Client: The target is an RNA-binding protein from a Betaproteobacteria bacterium: MIKLDLAHLSREDLENAVMERCSQFGSVSQVVIVQDSANYTFALAAVEMSTAAEKMAVLRNLGDSLVDDTVVIRIEQQ
My starting antibody Fv is: VH: QVQLQQPGTDLVKPGASVKLSCKASGYTFTIWIIHWVKQRPGQGLEWIGNIEPLDGNTNQNEKFKNKATLTVDKSSSTAYMHLSSLTSEDSAVYYCAILIVDADYWGQGTTLTVSS VL: DIVMTQSQKFMSTSVGDRVSVTCKASQNIDNVLAWYQQKPGQSPKALIYSASSRYSGVPDRFTGSGSGTDFTLTISDVQSEDLTEYFCEQAYSKPLTFGGGTKLEIK
How does it sit?

Consultant: Every structure and outcome here comes from computation, with no experiment behind it. Numbering runs sequentially along each chain; antibody residues are marked VH or VL, and unmarked ones are the target's.

The Fv covers two helices and a neighbouring strand. Arg60 forms salt bridges with VL Glu89 and VH Asp104, while Asn61 hydrogen-bonds to VH His35, Asn50 and Leu99. CDR-H3 rests against Phe25, CDR-H2 reaches Arg21, and CDR-L3 runs along Gly63 to Leu66. This is our initial baseline.

Client: With aspartate in place of VL Ser93, is binding tightened or loosened?

Consultant: Seemingly neither, as predicted. This CDR-L3 serine lies against Ser65, whereas aspartate only grazes Asp64 and Ser65. That light contact appears to matter little, and the baseline stays.

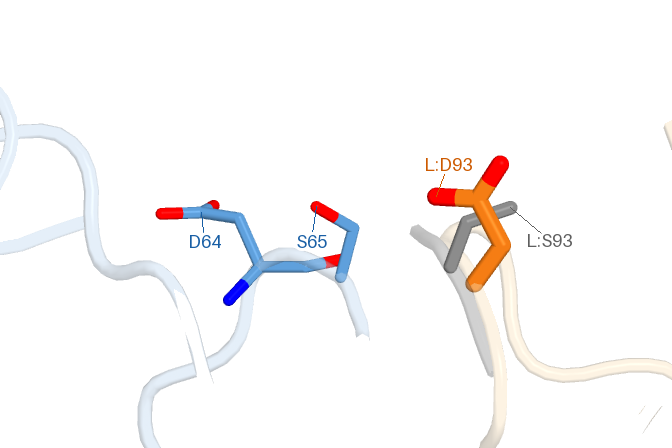
Aspartate in place of VL Ser93 near Asp64 and Ser65, with the old side chain gray, the new one orange and target residues blue. Each close-up shows one of several predicted models, with close polar atoms joined by dashes; the text goes by what most predictions agree on, which may be fewer bonds.

Client: I need something at least as good as the baseline. Does methionine in place of VL Lys94 clear that bar?

Consultant: No, it is predicted to fall far short. In CDR-L3, lysine hydrogen-bonds to the backbone of Leu59 and Gly63, and its main chain pairs with that of Asp64. Methionine yields no reliable binding arrangement. It has similar reach but cannot donate side-chain hydrogen bonds, which probably leaves carbonyls at the helix end unsatisfied.

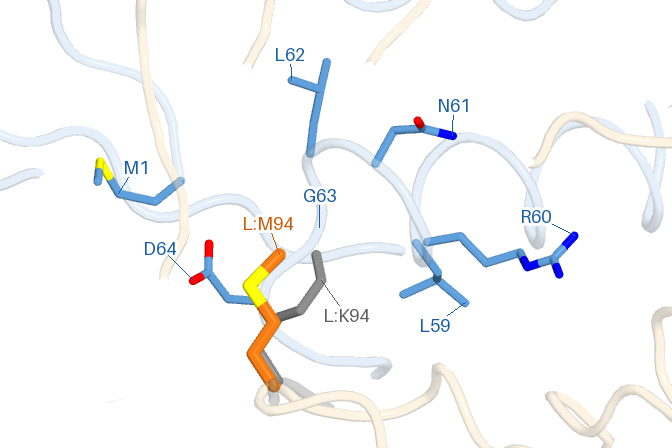
Methionine in place of VL Lys94, overlaid on the earlier pose beside Met1 and Leu59 through Asp64.

Client: Rate glycine in place of VL Leu33 together with valine in place of VL Lys94: helps, hurts or neutral?

Consultant: Hurts badly, by prediction. VL Leu33 in CDR-L1 only brushes Met56, and this candidate cannot be placed with confidence. Valine again removes the lysine's donor group, and glycine may loosen its own loop, but their shares cannot be separated.

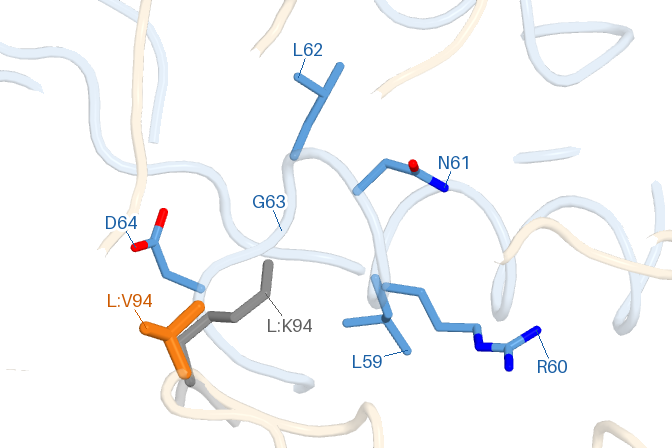
Valine in place of VL Lys94, overlaid on the earlier pose beside Leu59 through Asp64.

Client: Does tyrosine in place of VH Val101 strengthen binding?

Consultant: No, predicted binding gets much weaker. This CDR-H3 valine nestles against Phe25, Ala53 and Glu54, and with tyrosine no dependable pose emerges. An aromatic ring is probably too large for that space between the helices.

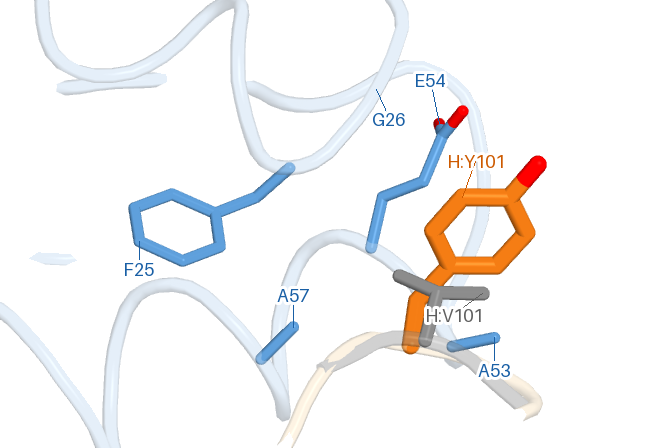
Tyrosine in place of VH Val101 with Phe25, Gly26, Ala53, Glu54 and Ala57.

Client: If the Fv carried methionine in place of VH Val101, would binding get stronger?

Consultant: No, it is expected to weaken, though less than with tyrosine. Valine's snug contacts again give way to an uncertain pose. Since methionine is also hydrophobic, I infer that the site wants a compact shape as well.

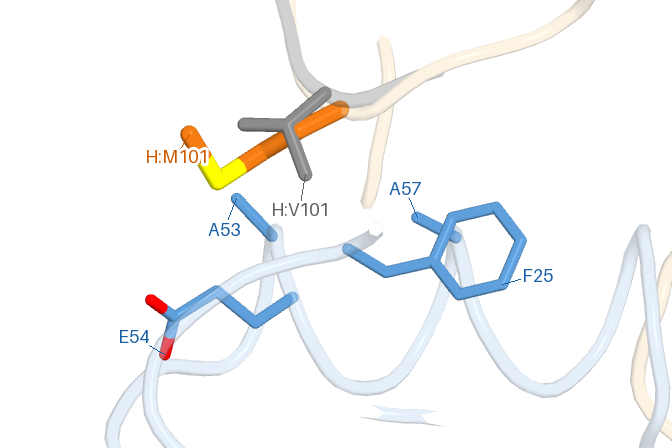
Methionine in place of VH Val101 with Phe25, Ala53, Glu54 and Ala57.

Client: What happens to affinity with leucine in place of VH Ile31?

Consultant: Predicted affinity holds steady. Both residues merely skim Gln24 from CDR-H1, so exchanging these similar side chains changes little. We still have the starting design as baseline.

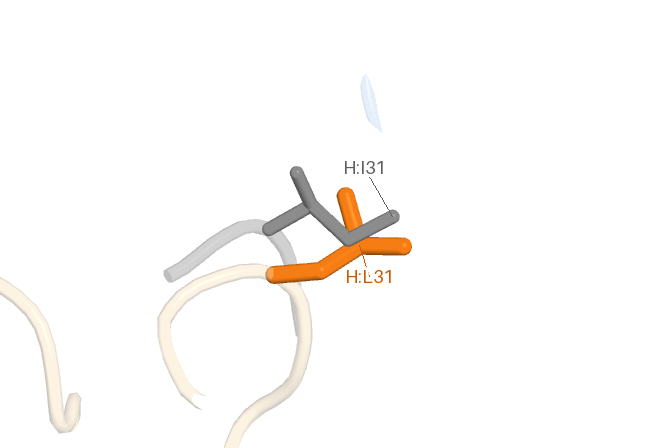
Leucine in place of VH Ile31, with no target residue near enough to draw.

Client: With tryptophan in place of VH Glu52 and histidine in place of VL Lys94, is binding tightened or loosened?

Consultant: Greatly tightened, by the look of the predictions, and this becomes the baseline. In CDR-H2, a salt bridge to Arg21 gives way to tryptophan lying against that arginine, whose flat charged group suits an aromatic partner. Histidine hydrogen-bonds to the backbone of Leu59 and Arg60 and rests on Leu62 and Gly63. Like lysine, and unlike methionine or valine, it offers a side-chain donor.

Elsewhere, VH Asn57 gains a hydrogen bond to the Lys3 backbone and VL Val32 meets Met56. Hydrogen bonds from VL Tyr36 to Arg60 and between the VL Tyr92 and Leu66 main chains disappear, as does VL Ser93's contact with Ser65. Neither mutation can be credited alone.

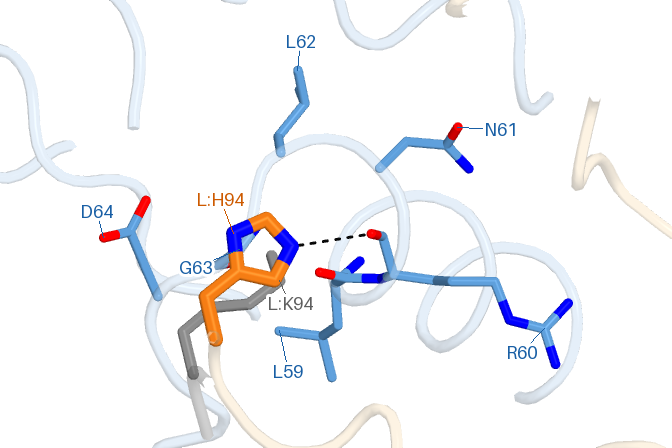
Histidine in place of VL Lys94 beside Leu59 through Asp64.

Client: Does arginine in place of VL Ala91 at least match the baseline?

Consultant: No, it falls far below in the predictions. This small CDR-L3 residue sits tight against Met56 and Arg60, and arginine leaves no trustworthy pose. It probably crowds the site and brings a like charge close to Arg60.

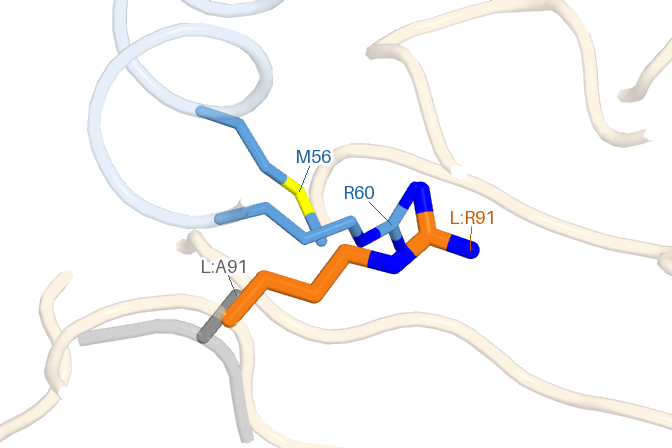
Arginine in place of VL Ala91, overlaid on the earlier pose with Met56 and Arg60.

Client: How would you rate arginine in place of VH Ile31?

Consultant: It is predicted to help, and it joins the baseline. Arginine only skims Gln24, as isoleucine and leucine do, so the contacts do not explain the gain. A charged residue may simply suit this edge position better than either hydrophobic one.

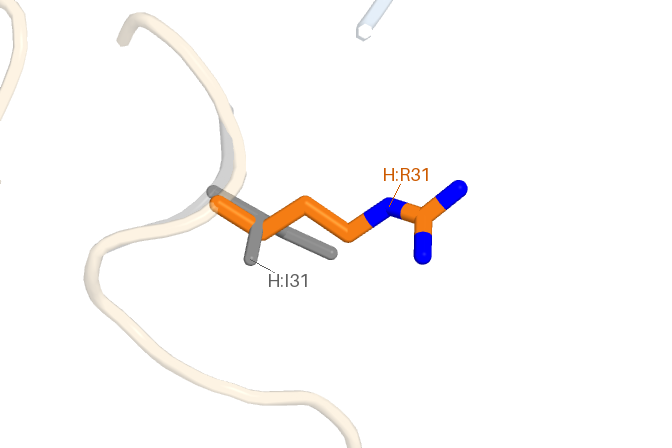
Arginine in place of VH Ile31, with no target residue near enough to draw.

Client: Does tyrosine in place of VL Leu33 strengthen binding?

Consultant: Yes, it strengthens modelled binding and is carried forward. Like leucine, tyrosine hardly reaches Met56. However, framework residue VL Tyr49 now leans on Met56, while VL His94 loses a hydrogen bond to the Gly63 backbone. The benefit may be indirect, through repositioned neighbours.

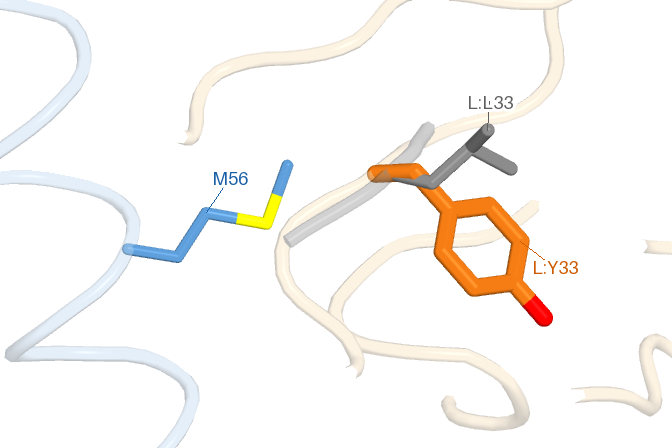
Tyrosine in place of VL Leu33 near Met56.

Client: Would binding get stronger with methionine in place of VH Leu99?

Consultant: No, it is expected to stay about the same, so leucine remains. Both CDR-H3 residues lie against Arg60 and hydrogen-bond to Asn61 through their backbone. Arg60 picks up a salt bridge with VH Asp104 but loses contact with VH His35, with no evident net benefit.

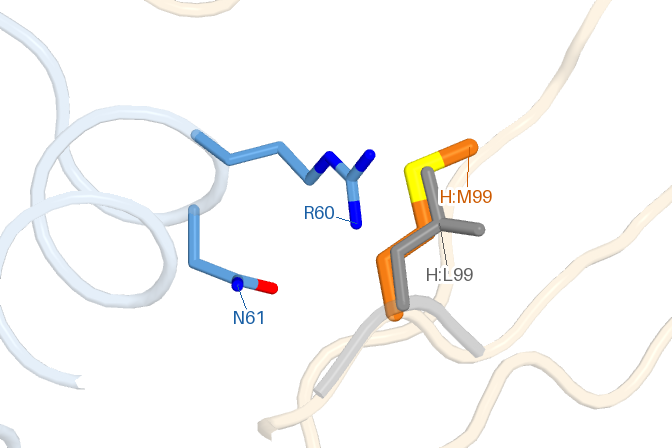
Methionine in place of VH Leu99 with Arg60 and Asn61.

Client: What happens to affinity with isoleucine in place of VH Leu99?

Consultant: Computed affinity holds steady, and the baseline is unchanged. The same contacts survive, and VH Trp52 additionally meets Gln24. The position seems tolerant of similarly sized hydrophobic residues, perhaps because its hydrogen bond needs only the main chain.

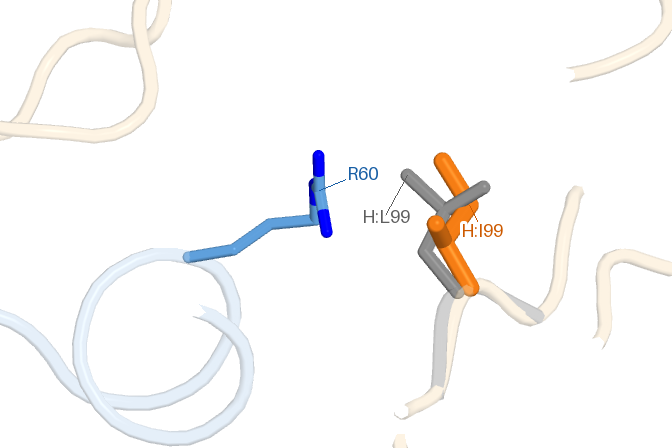
Isoleucine in place of VH Leu99 with Arg60.

Client: Is binding tightened or loosened with aspartate in place of VH Asn50?

Consultant: Loosened sharply, judging by the prediction. This CDR-H2 asparagine hydrogen-bonds to the Asn61 backbone, whereas aspartate makes only glancing contact with Arg60 and Asn61. VL Tyr49 also parts from Met56, and VL His94 from Leu62. Aspartate keeps the shape but lacks the amide donor, so it likely presents a negative charge to a carbonyl.

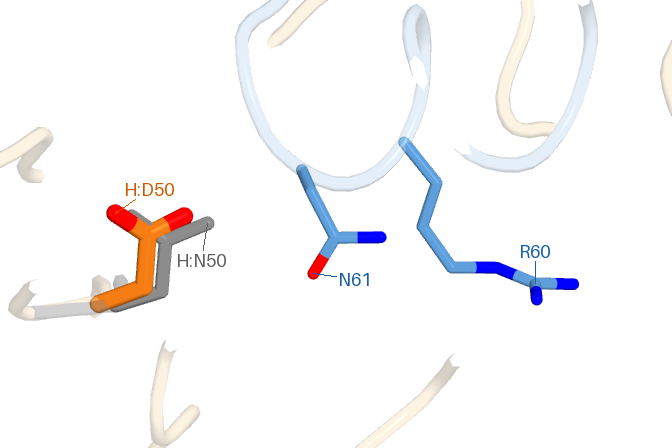
Aspartate in place of VH Asn50 with Arg60 and Asn61.

Client: Does isoleucine in place of VH Leu99, with arginine in place of VL Ser50, meet the baseline's standard?

Consultant: No, it is predicted to miss by a wide margin. Isoleucine keeps leucine's contacts and is neutral alone, which points to the arginine in CDR-L2. Serine only brushes Ala52, Ala53 and Met56, while arginine presses on Ala52 and Met56 and hydrogen-bonds to the Ala52 backbone. These added contacts do not explain the loss; crowding or repulsion from nearby Lys55 might.

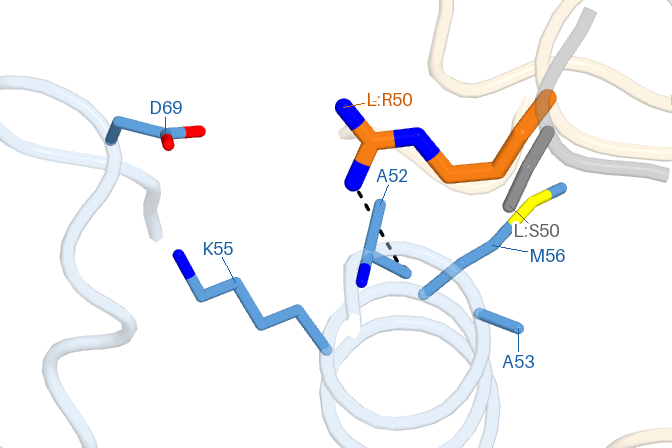
Arginine in place of VL Ser50 with Ala52, Ala53, Lys55, Met56 and Asp69.

Client: Rate lysine in place of VH Leu54: helps, hurts or neutral?

Consultant: Helps, according to the prediction, and this candidate becomes the baseline. In CDR-H2, leucine scarcely meets Glu20, whereas lysine forms a salt bridge with it. VH Trp32 and Trp52 also settle against Gln24. Giving that acidic residue a positive partner plausibly accounts for the gain.

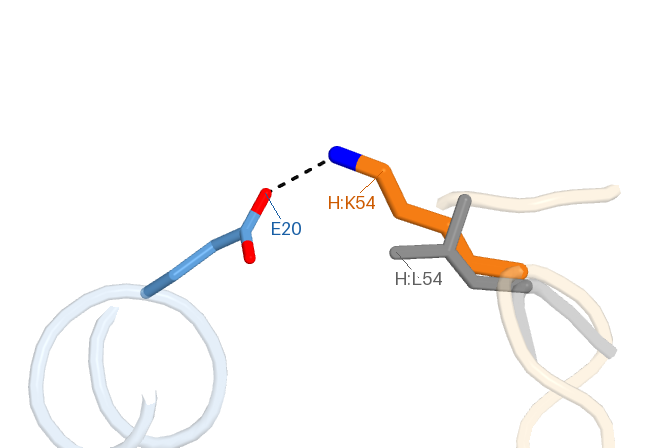
Lysine in place of VH Leu54 with Glu20.

Client: Does tyrosine in place of VL Asp30 strengthen binding?

Consultant: No, predicted binding stays about the same. In the current baseline this CDR-L1 aspartate only grazes Leu66, and tyrosine finds no lasting contact. The position appears peripheral, and aspartate stays.

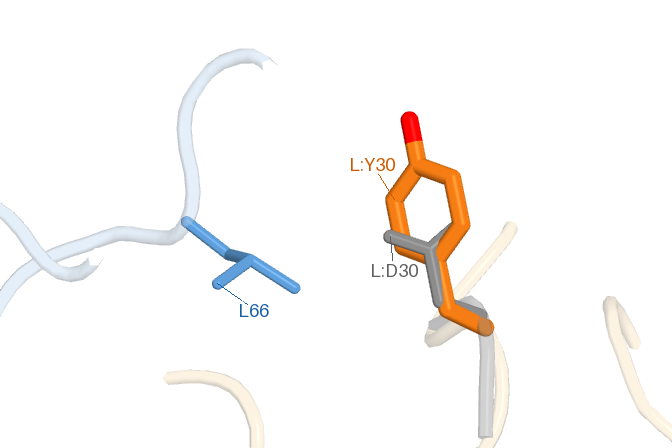
Tyrosine in place of VL Asp30 near Leu66.

Client: If the Fv carried glycine in place of VH Asp55, would binding get stronger?

Consultant: No, it is expected to weaken instead. This CDR-H2 aspartate forms a salt bridge with Arg21, while glycine makes no stable contact, and VH Asn57 stops resting against Lys3. With tryptophan at VH position 52, the aspartate probably matters as Arg21's remaining charge partner, and it is retained.

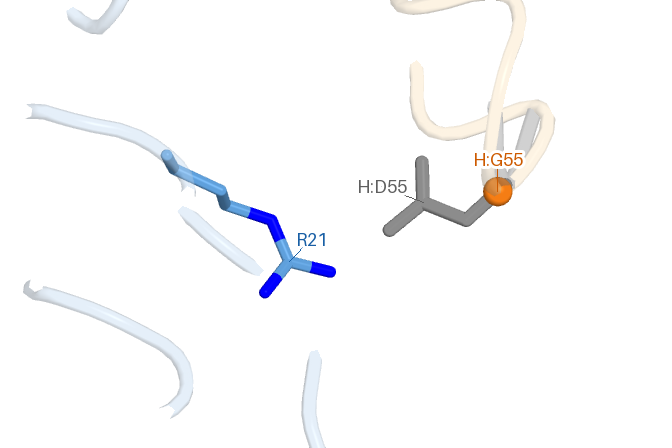
Glycine in place of VH Asp55 near Arg21.

Client: Which design comes out best overall?

Consultant: The one carrying VH Arg31, Trp52 and Lys54 with VL Tyr33 and His94. It is predicted to bind far better than the start, with a confidently modelled interface. Its sequence is: VH: QVQLQQPGTDLVKPGASVKLSCKASGYTFTRWIIHWVKQRPGQGLEWIGNIWPKDGNTNQNEKFKNKATLTVDKSSSTAYMHLSSLTSEDSAVYYCAILIVDADYWGQGTTLTVSS VL: DIVMTQSQKFMSTSVGDRVSVTCKASQNIDNVYAWYQQKPGQSPKALIYSASSRYSGVPDRFTGSGSGTDFTLTISDVQSEDLTEYFCEQAYSHPLTFGGGTKLEIK

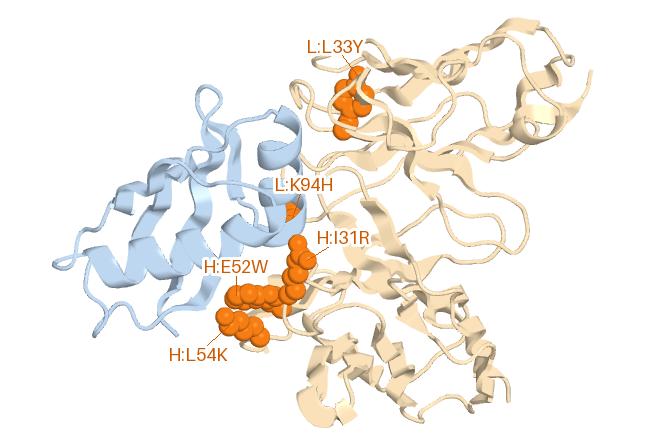
The final complex, with the target pale blue, the binder pale orange and the changed side chains as orange spheres.

Client: So what does this target want from a binder?

Consultant: The predictions favor a close fit around Arg60 and Asn61. Arg60 takes an acidic partner in VL Glu89, a hydrogen bond from VL Tyr55, and packing from small VL Ala91 and a medium hydrophobic residue at VH position 99. The backbone at that helix end appears to want side-chain donors, supplied by VH Asn50 and VL His94.

On the other helix, they favor complementary charges, VH Lys54 for Glu20 and VH Asp55 for Arg21. VH Trp52 lies across both and Gln24, though its benefit is seen only together with VL His94. Compact VH Val101 suits the space beside Phe25. VH Arg31 and VL Tyr33 are favored despite little direct contact.

They disfavor bulkier residues at VH position 101, arginine at VL positions 50 or 91, losing the donor at VH position 50 or VL position 94, and stripping Arg21 of its acidic partner.